# Tuning a minibinder against a winged helix-turn-helix protein

The target is a winged helix-turn-helix domain-containing protein from Anaerotignum sp.

Target sequence: MDLGADDYLIKPFDFDELLARIRAMTRKHAGNRNNCFTAGNLTMDMKSHVVTRDGKEITLLPKKFSILEYLLRNKGNVVSREQIEDRIWNYEYSGNSNNVDVYMSKLRKKIDDGYDTKLIHTIRGVGWVLREEEQGGKS

Starting binder: SAPMRRLRRVLAFMVPNFNYQEIVRVLYPTASVATIRRAIAGVENPQDRRDLERIFEQEVRRQRAAQ

A model of the two together, with the target as the first chain:
Amino acid sequence: MDLGADDYLIKPFDFDELLARIRAMTRKHAGNRNNCFTAGNLTMDMKSHVVTRDGKEITLLPKKFSILEYLLRNKGNVVSREQIEDRIWNYEYSGNSNNVDVYMSKLRKKIDDGYDTKLIHTIRGVGWVLREEEQGGKS
Amino acid sequence: SAPMRRLRRVLAFMVPNFNYQEIVRVLYPTASVATIRRAIAGVENPQDRRDLERIFEQEVRRQRAAQ
């Protein structure tokens, strides 16, 4: 294998292909508004700050809203306590008392209580992930 | 350069509309790894930039492992 493969395999920047991929992804989000993040039946509208699950509004105070946004932006990827602290509480509050676990517990109750499909998962010792469940094992 | 400015404009459009994994998967096949790294480095919000970098490097490793 040639170590220069990245450079040697460089194609001219293909802007037409890029636009086609963006249009296809935007079409996948058809029926959803611009500036929205989704996971299953959960939707966050970044313009109106309205959060719904299964069409029902969920009221979130600013910290919980910001945490949910961060989870949605990282959908499918585990985020650590440190990442949440840095994103939401900035490093000025670095210490052991910002209560990320308490906020995550309350957020999970707001989002997942009453639903068989859970979207927010704790990965013990590592952090949290927001993901859609694999449907092949349902029923 | 003009191509880099275009790519950075596209990134500025994608960040408010797509999650990071979606962004990386749209970008990966359309430009070199080096070009994409450079475009991500120009993302204004440092937290978005850091997360995009992490997820892009994970994707590069995944693609190289599959070769």

Every structure and binding outcome here is predicted by computation rather than measured.

## Round 1: D51E and R64F

Both swaps sit in binder helix 4. D51 packs against and hydrogen-bonds to target Y70 and forms a salt bridge with target R87, while R64 has no lasting contact.

The pair is predicted to diminish binding sharply, so the starting sequence remains the working design. E51 keeps its hold on Y70 but loses the salt bridge, perhaps because the extra carbon misplaces its charge.

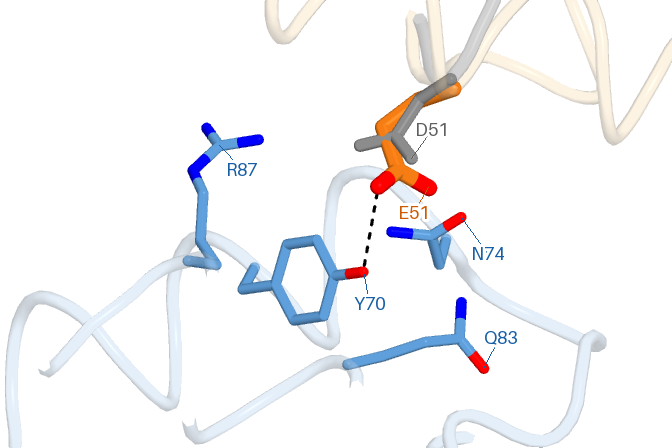
D51E near target Y70, N74, Q83 and R87, with the old side chain gray, the new one orange and target residues blue. Throughout, dashed lines are the polar contacts of just the one model drawn; the discussion ignores those that don't recur across predictions.

## Round 2: T30V and R50K

Binder loop residue T30 rests on target E17 and L18 and shares a backbone hydrogen bond with target D14. R50, in helix 4, forms a salt bridge with target D86.

Predicted binding is about the same, and neither swap is kept. V30 retains the packing without the hydrogen bond, and K50 only grazes D86. Both polar links therefore look dispensable here.

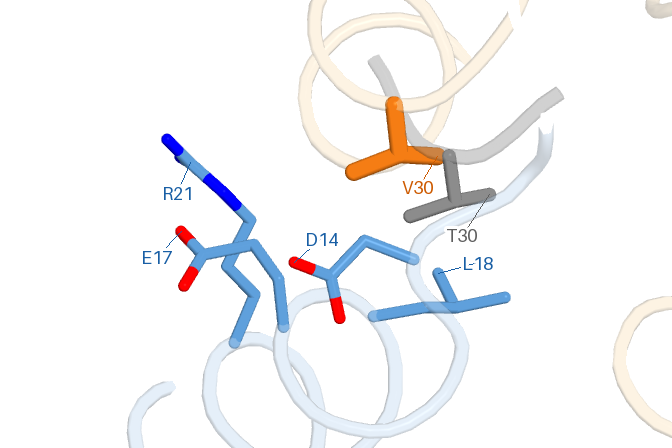
T30V beside target D14, E17, L18 and R21.

## Round 3: Y20N and D51L

Y20, in binder helix 2, lies against target R73 and N74, bonds backbone to backbone with R73 and hydrogen-bonds to target R87. Binder D51 engages target Y70 and R87.

Together the swaps are predicted to diminish binding greatly, and they are dropped. The variant has no reliable placement on the target. Losing an aromatic ring while putting a greasy leucine among polar partners could explain this.

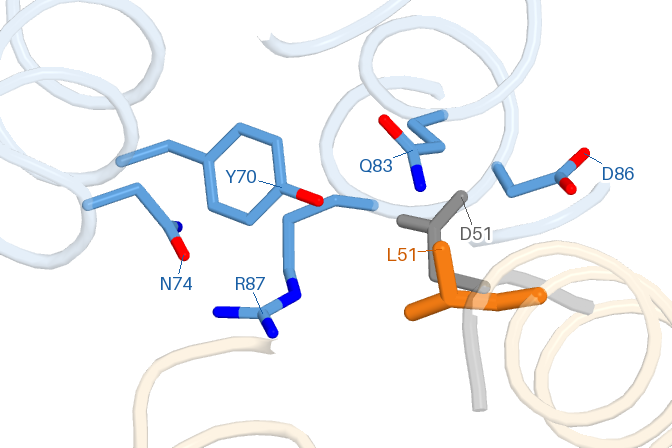
D51L among target Y70, N74, Q83, D86 and R87.

## Round 4: R6N and Y20I

In helix 1, binder R6 leans on target F15. Binder Y20 contacts target R73, N74 and R87.

These swaps are predicted to diminish binding severely, leaving the working design unchanged. The modelled complex is too uncertain to show new contacts. Isoleucine is hydrophobic but lacks tyrosine's flat ring and hydroxyl, which may matter, though shortening R6 could also be responsible.

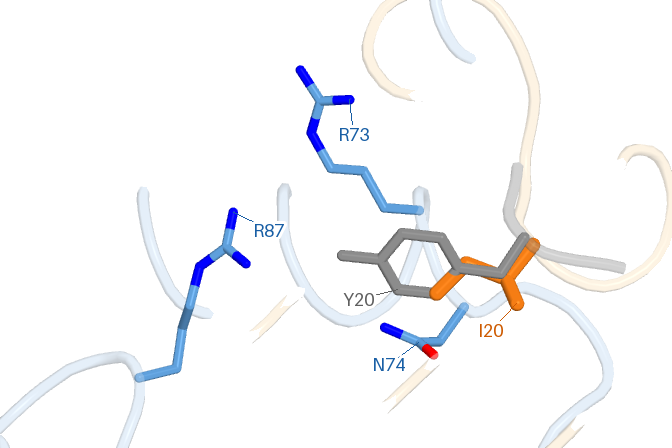
Y20I with target R73, N74 and R87.

## Round 5: N17R and D48R

Binder loop residue N17 hydrogen-bonds to the backbone of target N35. D48, in helix 4, pairs its charge with target R87.

The two arginines are predicted to diminish binding markedly and are discarded. No dependable bound arrangement emerges. R48 would replace attraction to R87 with repulsion, and R17 may be too long to preserve the bond to the target backbone.

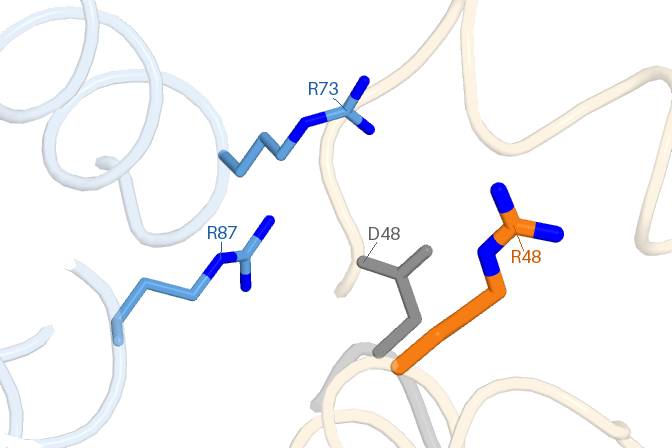
D48R, overlaid on the earlier design's pose, near target R73 and R87.

## Round 6: N19T and Q47F

N19, in a binder loop, touches target R73. Q47, in helix 4, lies against target R87 and hydrogen-bonds to both that residue and the backbone of target D86.

Predicted binding holds roughly steady, so the working design stays. T19 now touches target K75, and F47 rests on D86 and R87. The ring's packing may make up for the lost hydrogen bonds, or the two swaps may offset each other.

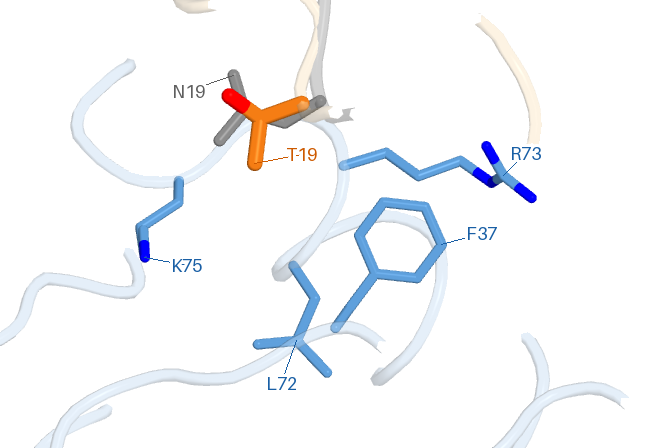
N19T alongside target F37, L72, R73 and K75.

## Round 7: F13W and T35Y

The binder's F13, in helix 1, sits against target I22. T35, in helix 3, makes no consistent contact.

This pair is predicted to boost binding, and both swaps enter the working design. W13 stays on I22, while Y35 reaches target P12 and F13. Either larger side chain could bury more hydrophobic surface, and this round cannot separate their effects.

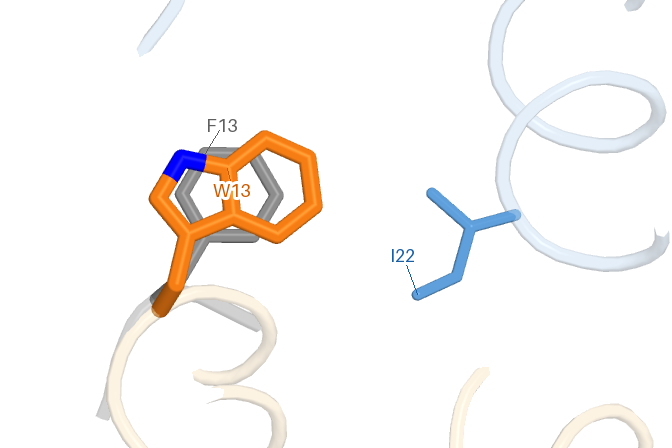
Binder F13W next to target I22.

## Round 8: L7I and R54T

Binder L7, in helix 1, nestles against target F13, and R54, in helix 4, hydrogen-bonds to target N74.

The swaps are predicted to diminish binding steeply and are set aside. I7 still meets F13, but T54 has no stable partner. Threonine is probably too short to reach N74, although isoleucine's branching near the backbone could also disturb helix 1.

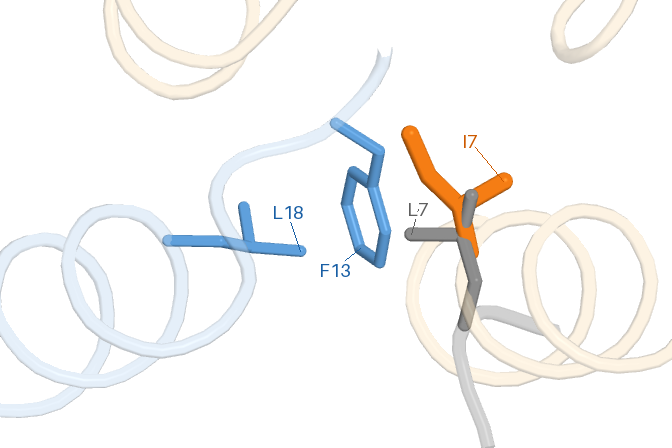
L7I beside target F13 and L18.

## Round 9: R6Y and Y20D

In the working design, binder R6 touches target F13 and F15. Binder Y20 packs against target R73 and N74, keeping its backbone bond to R73.

The combination is predicted to diminish binding heavily and is not kept. Its position on the target is unresolved. Three different Y20 replacements have now accompanied large losses, suggesting that the tyrosine matters, though each came with a second swap.

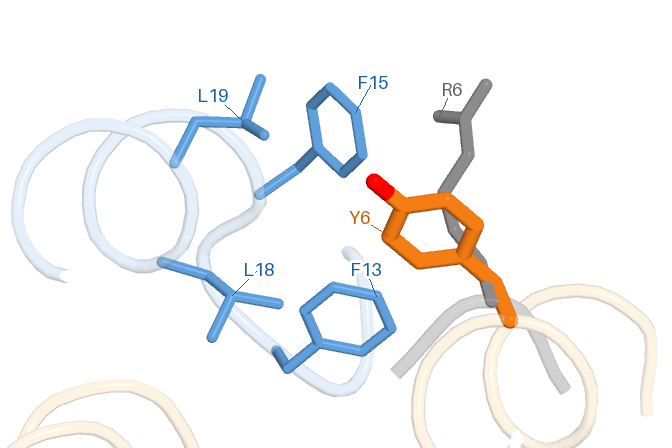
R6Y near target F13, F15, L18 and L19.

## Round 10: R8E and Y35T

R8, in binder helix 1, has no regular target partner. Binder Y35, which returns to threonine here, covers target P12 and F13.

Little changes in predicted binding, and the working design retains R8 and Y35. E8 makes no lasting contact, T35 just brushes target F13, and binder R54 picks up target Q83. This hints that W13 contributed more in round 7, provided R8E is not masking a loss.

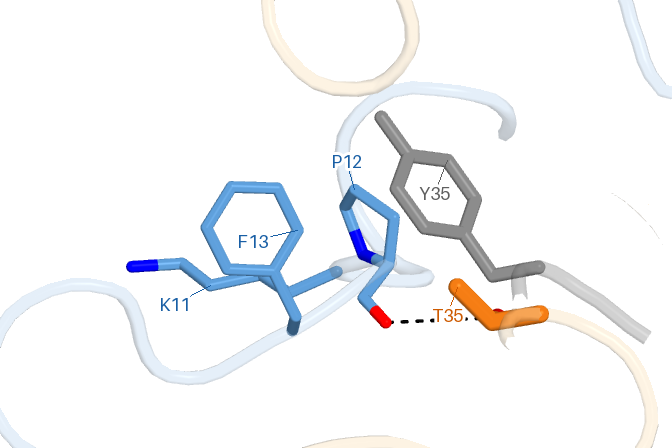
Y35T with target K11, P12 and F13.

## Round 11: N19I and Q47F

Binder N19 now rests against target R73 and K75, while binder Q47 packs against and hydrogen-bonds to target R87.

These swaps are predicted to diminish binding drastically, and both are dropped. There is no trustworthy complex to inspect. Since Q47F was tolerated alongside N19T, suspicion falls on isoleucine, which may suit this loop less than a small polar residue does.

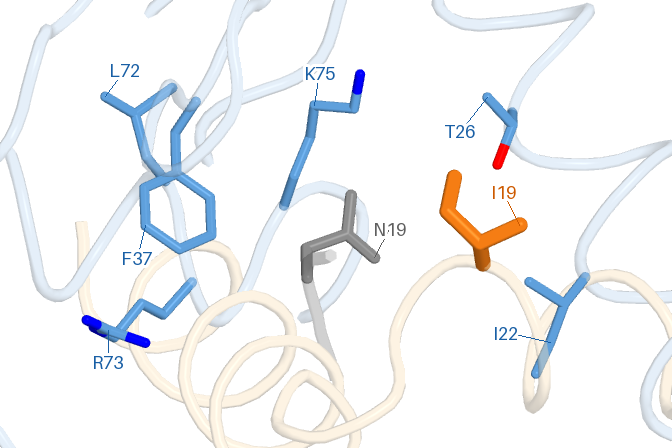
N19I, superimposed on the earlier design's pose, near target F37, L72, R73 and K75.

## Round 12: E22G and V26A

Both positions lie in binder helix 2 and touch target M25. E22 also hydrogen-bonds to target H29, and V26 touches target R21.

Trimming them is predicted to diminish binding greatly, so both original residues stay. The variant finds no convincing place to dock. The smaller residues probably leave M25 uncovered, and flexible glycine may also loosen the helix.

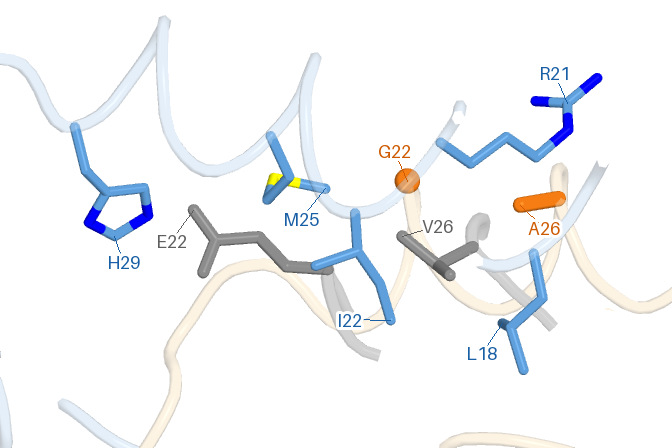
V26A and E22G facing target L18, R21, I22, M25 and H29.

## Round 13: N19R and R38V

Binder N19 contacts target R73 and K75, whereas R38, in helix 3, has no persistent contact.

The pair is predicted to diminish binding sharply and is discarded. V38 remains unengaged. R19 packs against target F37 and K75 and hydrogen-bonds to the backbone of target T38, but brings its positive charge close to K75.

Elsewhere, binder N17 loses its bond to target N35, and binder D51 trades its salt bridge with target R87 for a hydrogen bond to target Q83. Repulsion and these disturbances plausibly outweigh the new contacts.

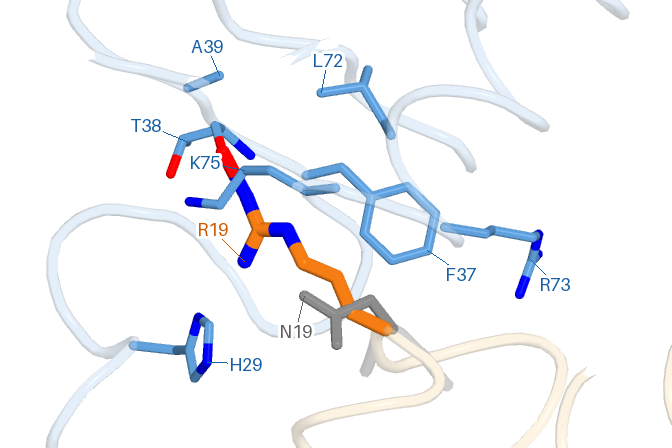
N19R among target F37, T38, R73 and K75.

## Round 14: M14L and Q47F

M14, in binder helix 1, presses on target I22. Binder Q47 meets target R87 through packing and a hydrogen bond.

Together they are predicted to boost binding, and the working design takes both. L14 keeps the I22 contact, and F47 lies across target D86 and R87. Leucine may fit with less flexibility than methionine, and aromatic rings can stack on arginine. Q47F has fared differently with each partner, so its own contribution is unclear.

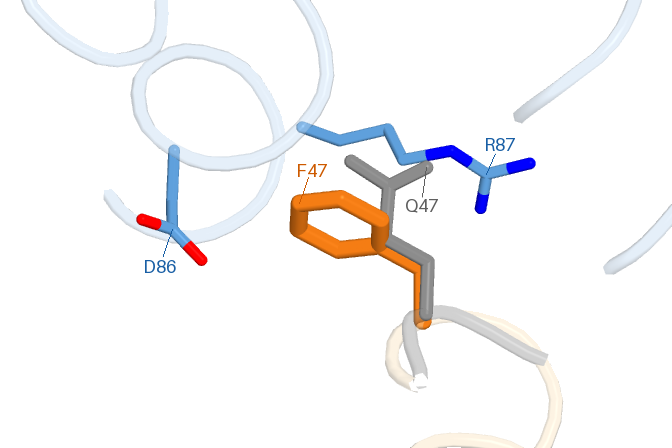
Q47F beside target D86 and R87.

## Round 15: E22Q and I55A

Binder E22 touches target M25 and hydrogen-bonds to target H29. I55, in helix 4, leans on target N77.

The swaps are predicted to diminish binding and are not carried forward. Q22 preserves both contacts, while A55 hardly reaches N77. Lost packing is the visible explanation, though removing the charge at position 22 may also count.

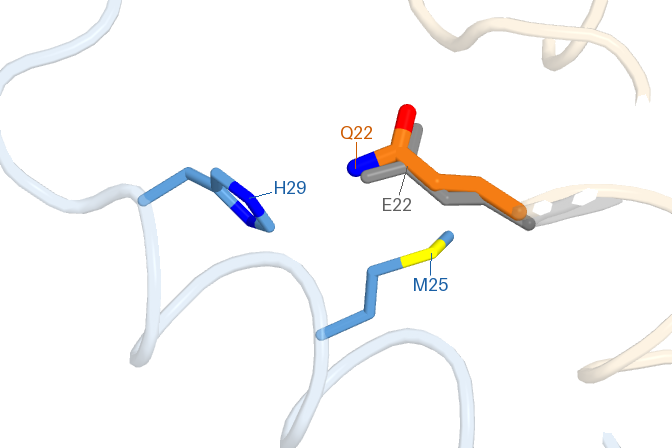
E22Q with target M25 and H29.

## Round 16: V10I and R25E

In helix 1, binder V10 currently contacts target F15. R25, in helix 2, only skims target R21.

This pair is predicted to boost binding and joins the working design. I10 reaches target L18 as well as F15, while E25 remains at the fringe of R21. The added carbon may fill a hydrophobic gap, and the charge reversal may ease repulsion, but neither effect is isolated.

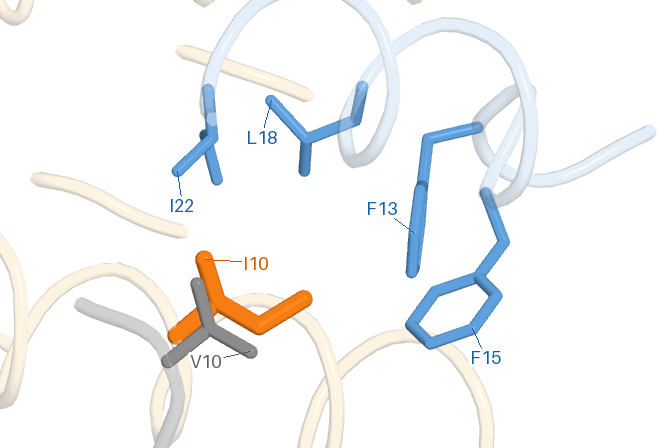
V10I near target F13, F15, L18 and I22.

## The resulting design

The best design is the one from round 16, carrying V10I, F13W, M14L, R25E, T35Y and Q47F. Together these are predicted to boost binding greatly over the start.

Final binder: SAPMRRLRRILAWLVPNFNYQEIVEVLYPTASVAYIRRAIAGVENPFDRRDLERIFEQEVRRQRAAQ

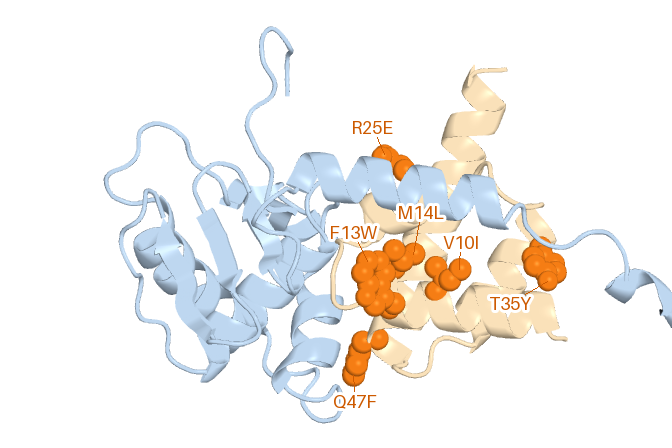
The final complex, with the target pale blue, the binder pale orange and side chains that differ from the start as orange spheres.

## What this target wants

Because swaps came in pairs, preferences at single positions are inferences. The predictions favor generous hydrophobic cover over target F13, F15, L18 and I22, supplied by binder L7, I10, W13 and L14. Binder Y35 extends that cover but appears optional.

In the middle of the binder, they favor N17 for its bond to the target backbone, a small polar residue at 19 and tyrosine at 20, against target R73 and N74. Binder positions 22 and 26 seem to need enough side chain to cover target M25, with 22 also bonding to target H29.

In helix 4, they favor keeping D48, D51, R54 and I55, and they accommodate F47 against target D86 and R87. Contacts explain this only partly, since the final design shows neither the D51 salt bridge nor a steady R54 contact.

The predictions argue against adding positive charge beside target K75 or R87, replacing binder Y20 or D51, and trimming the side chains that meet target M25, N74 and N77.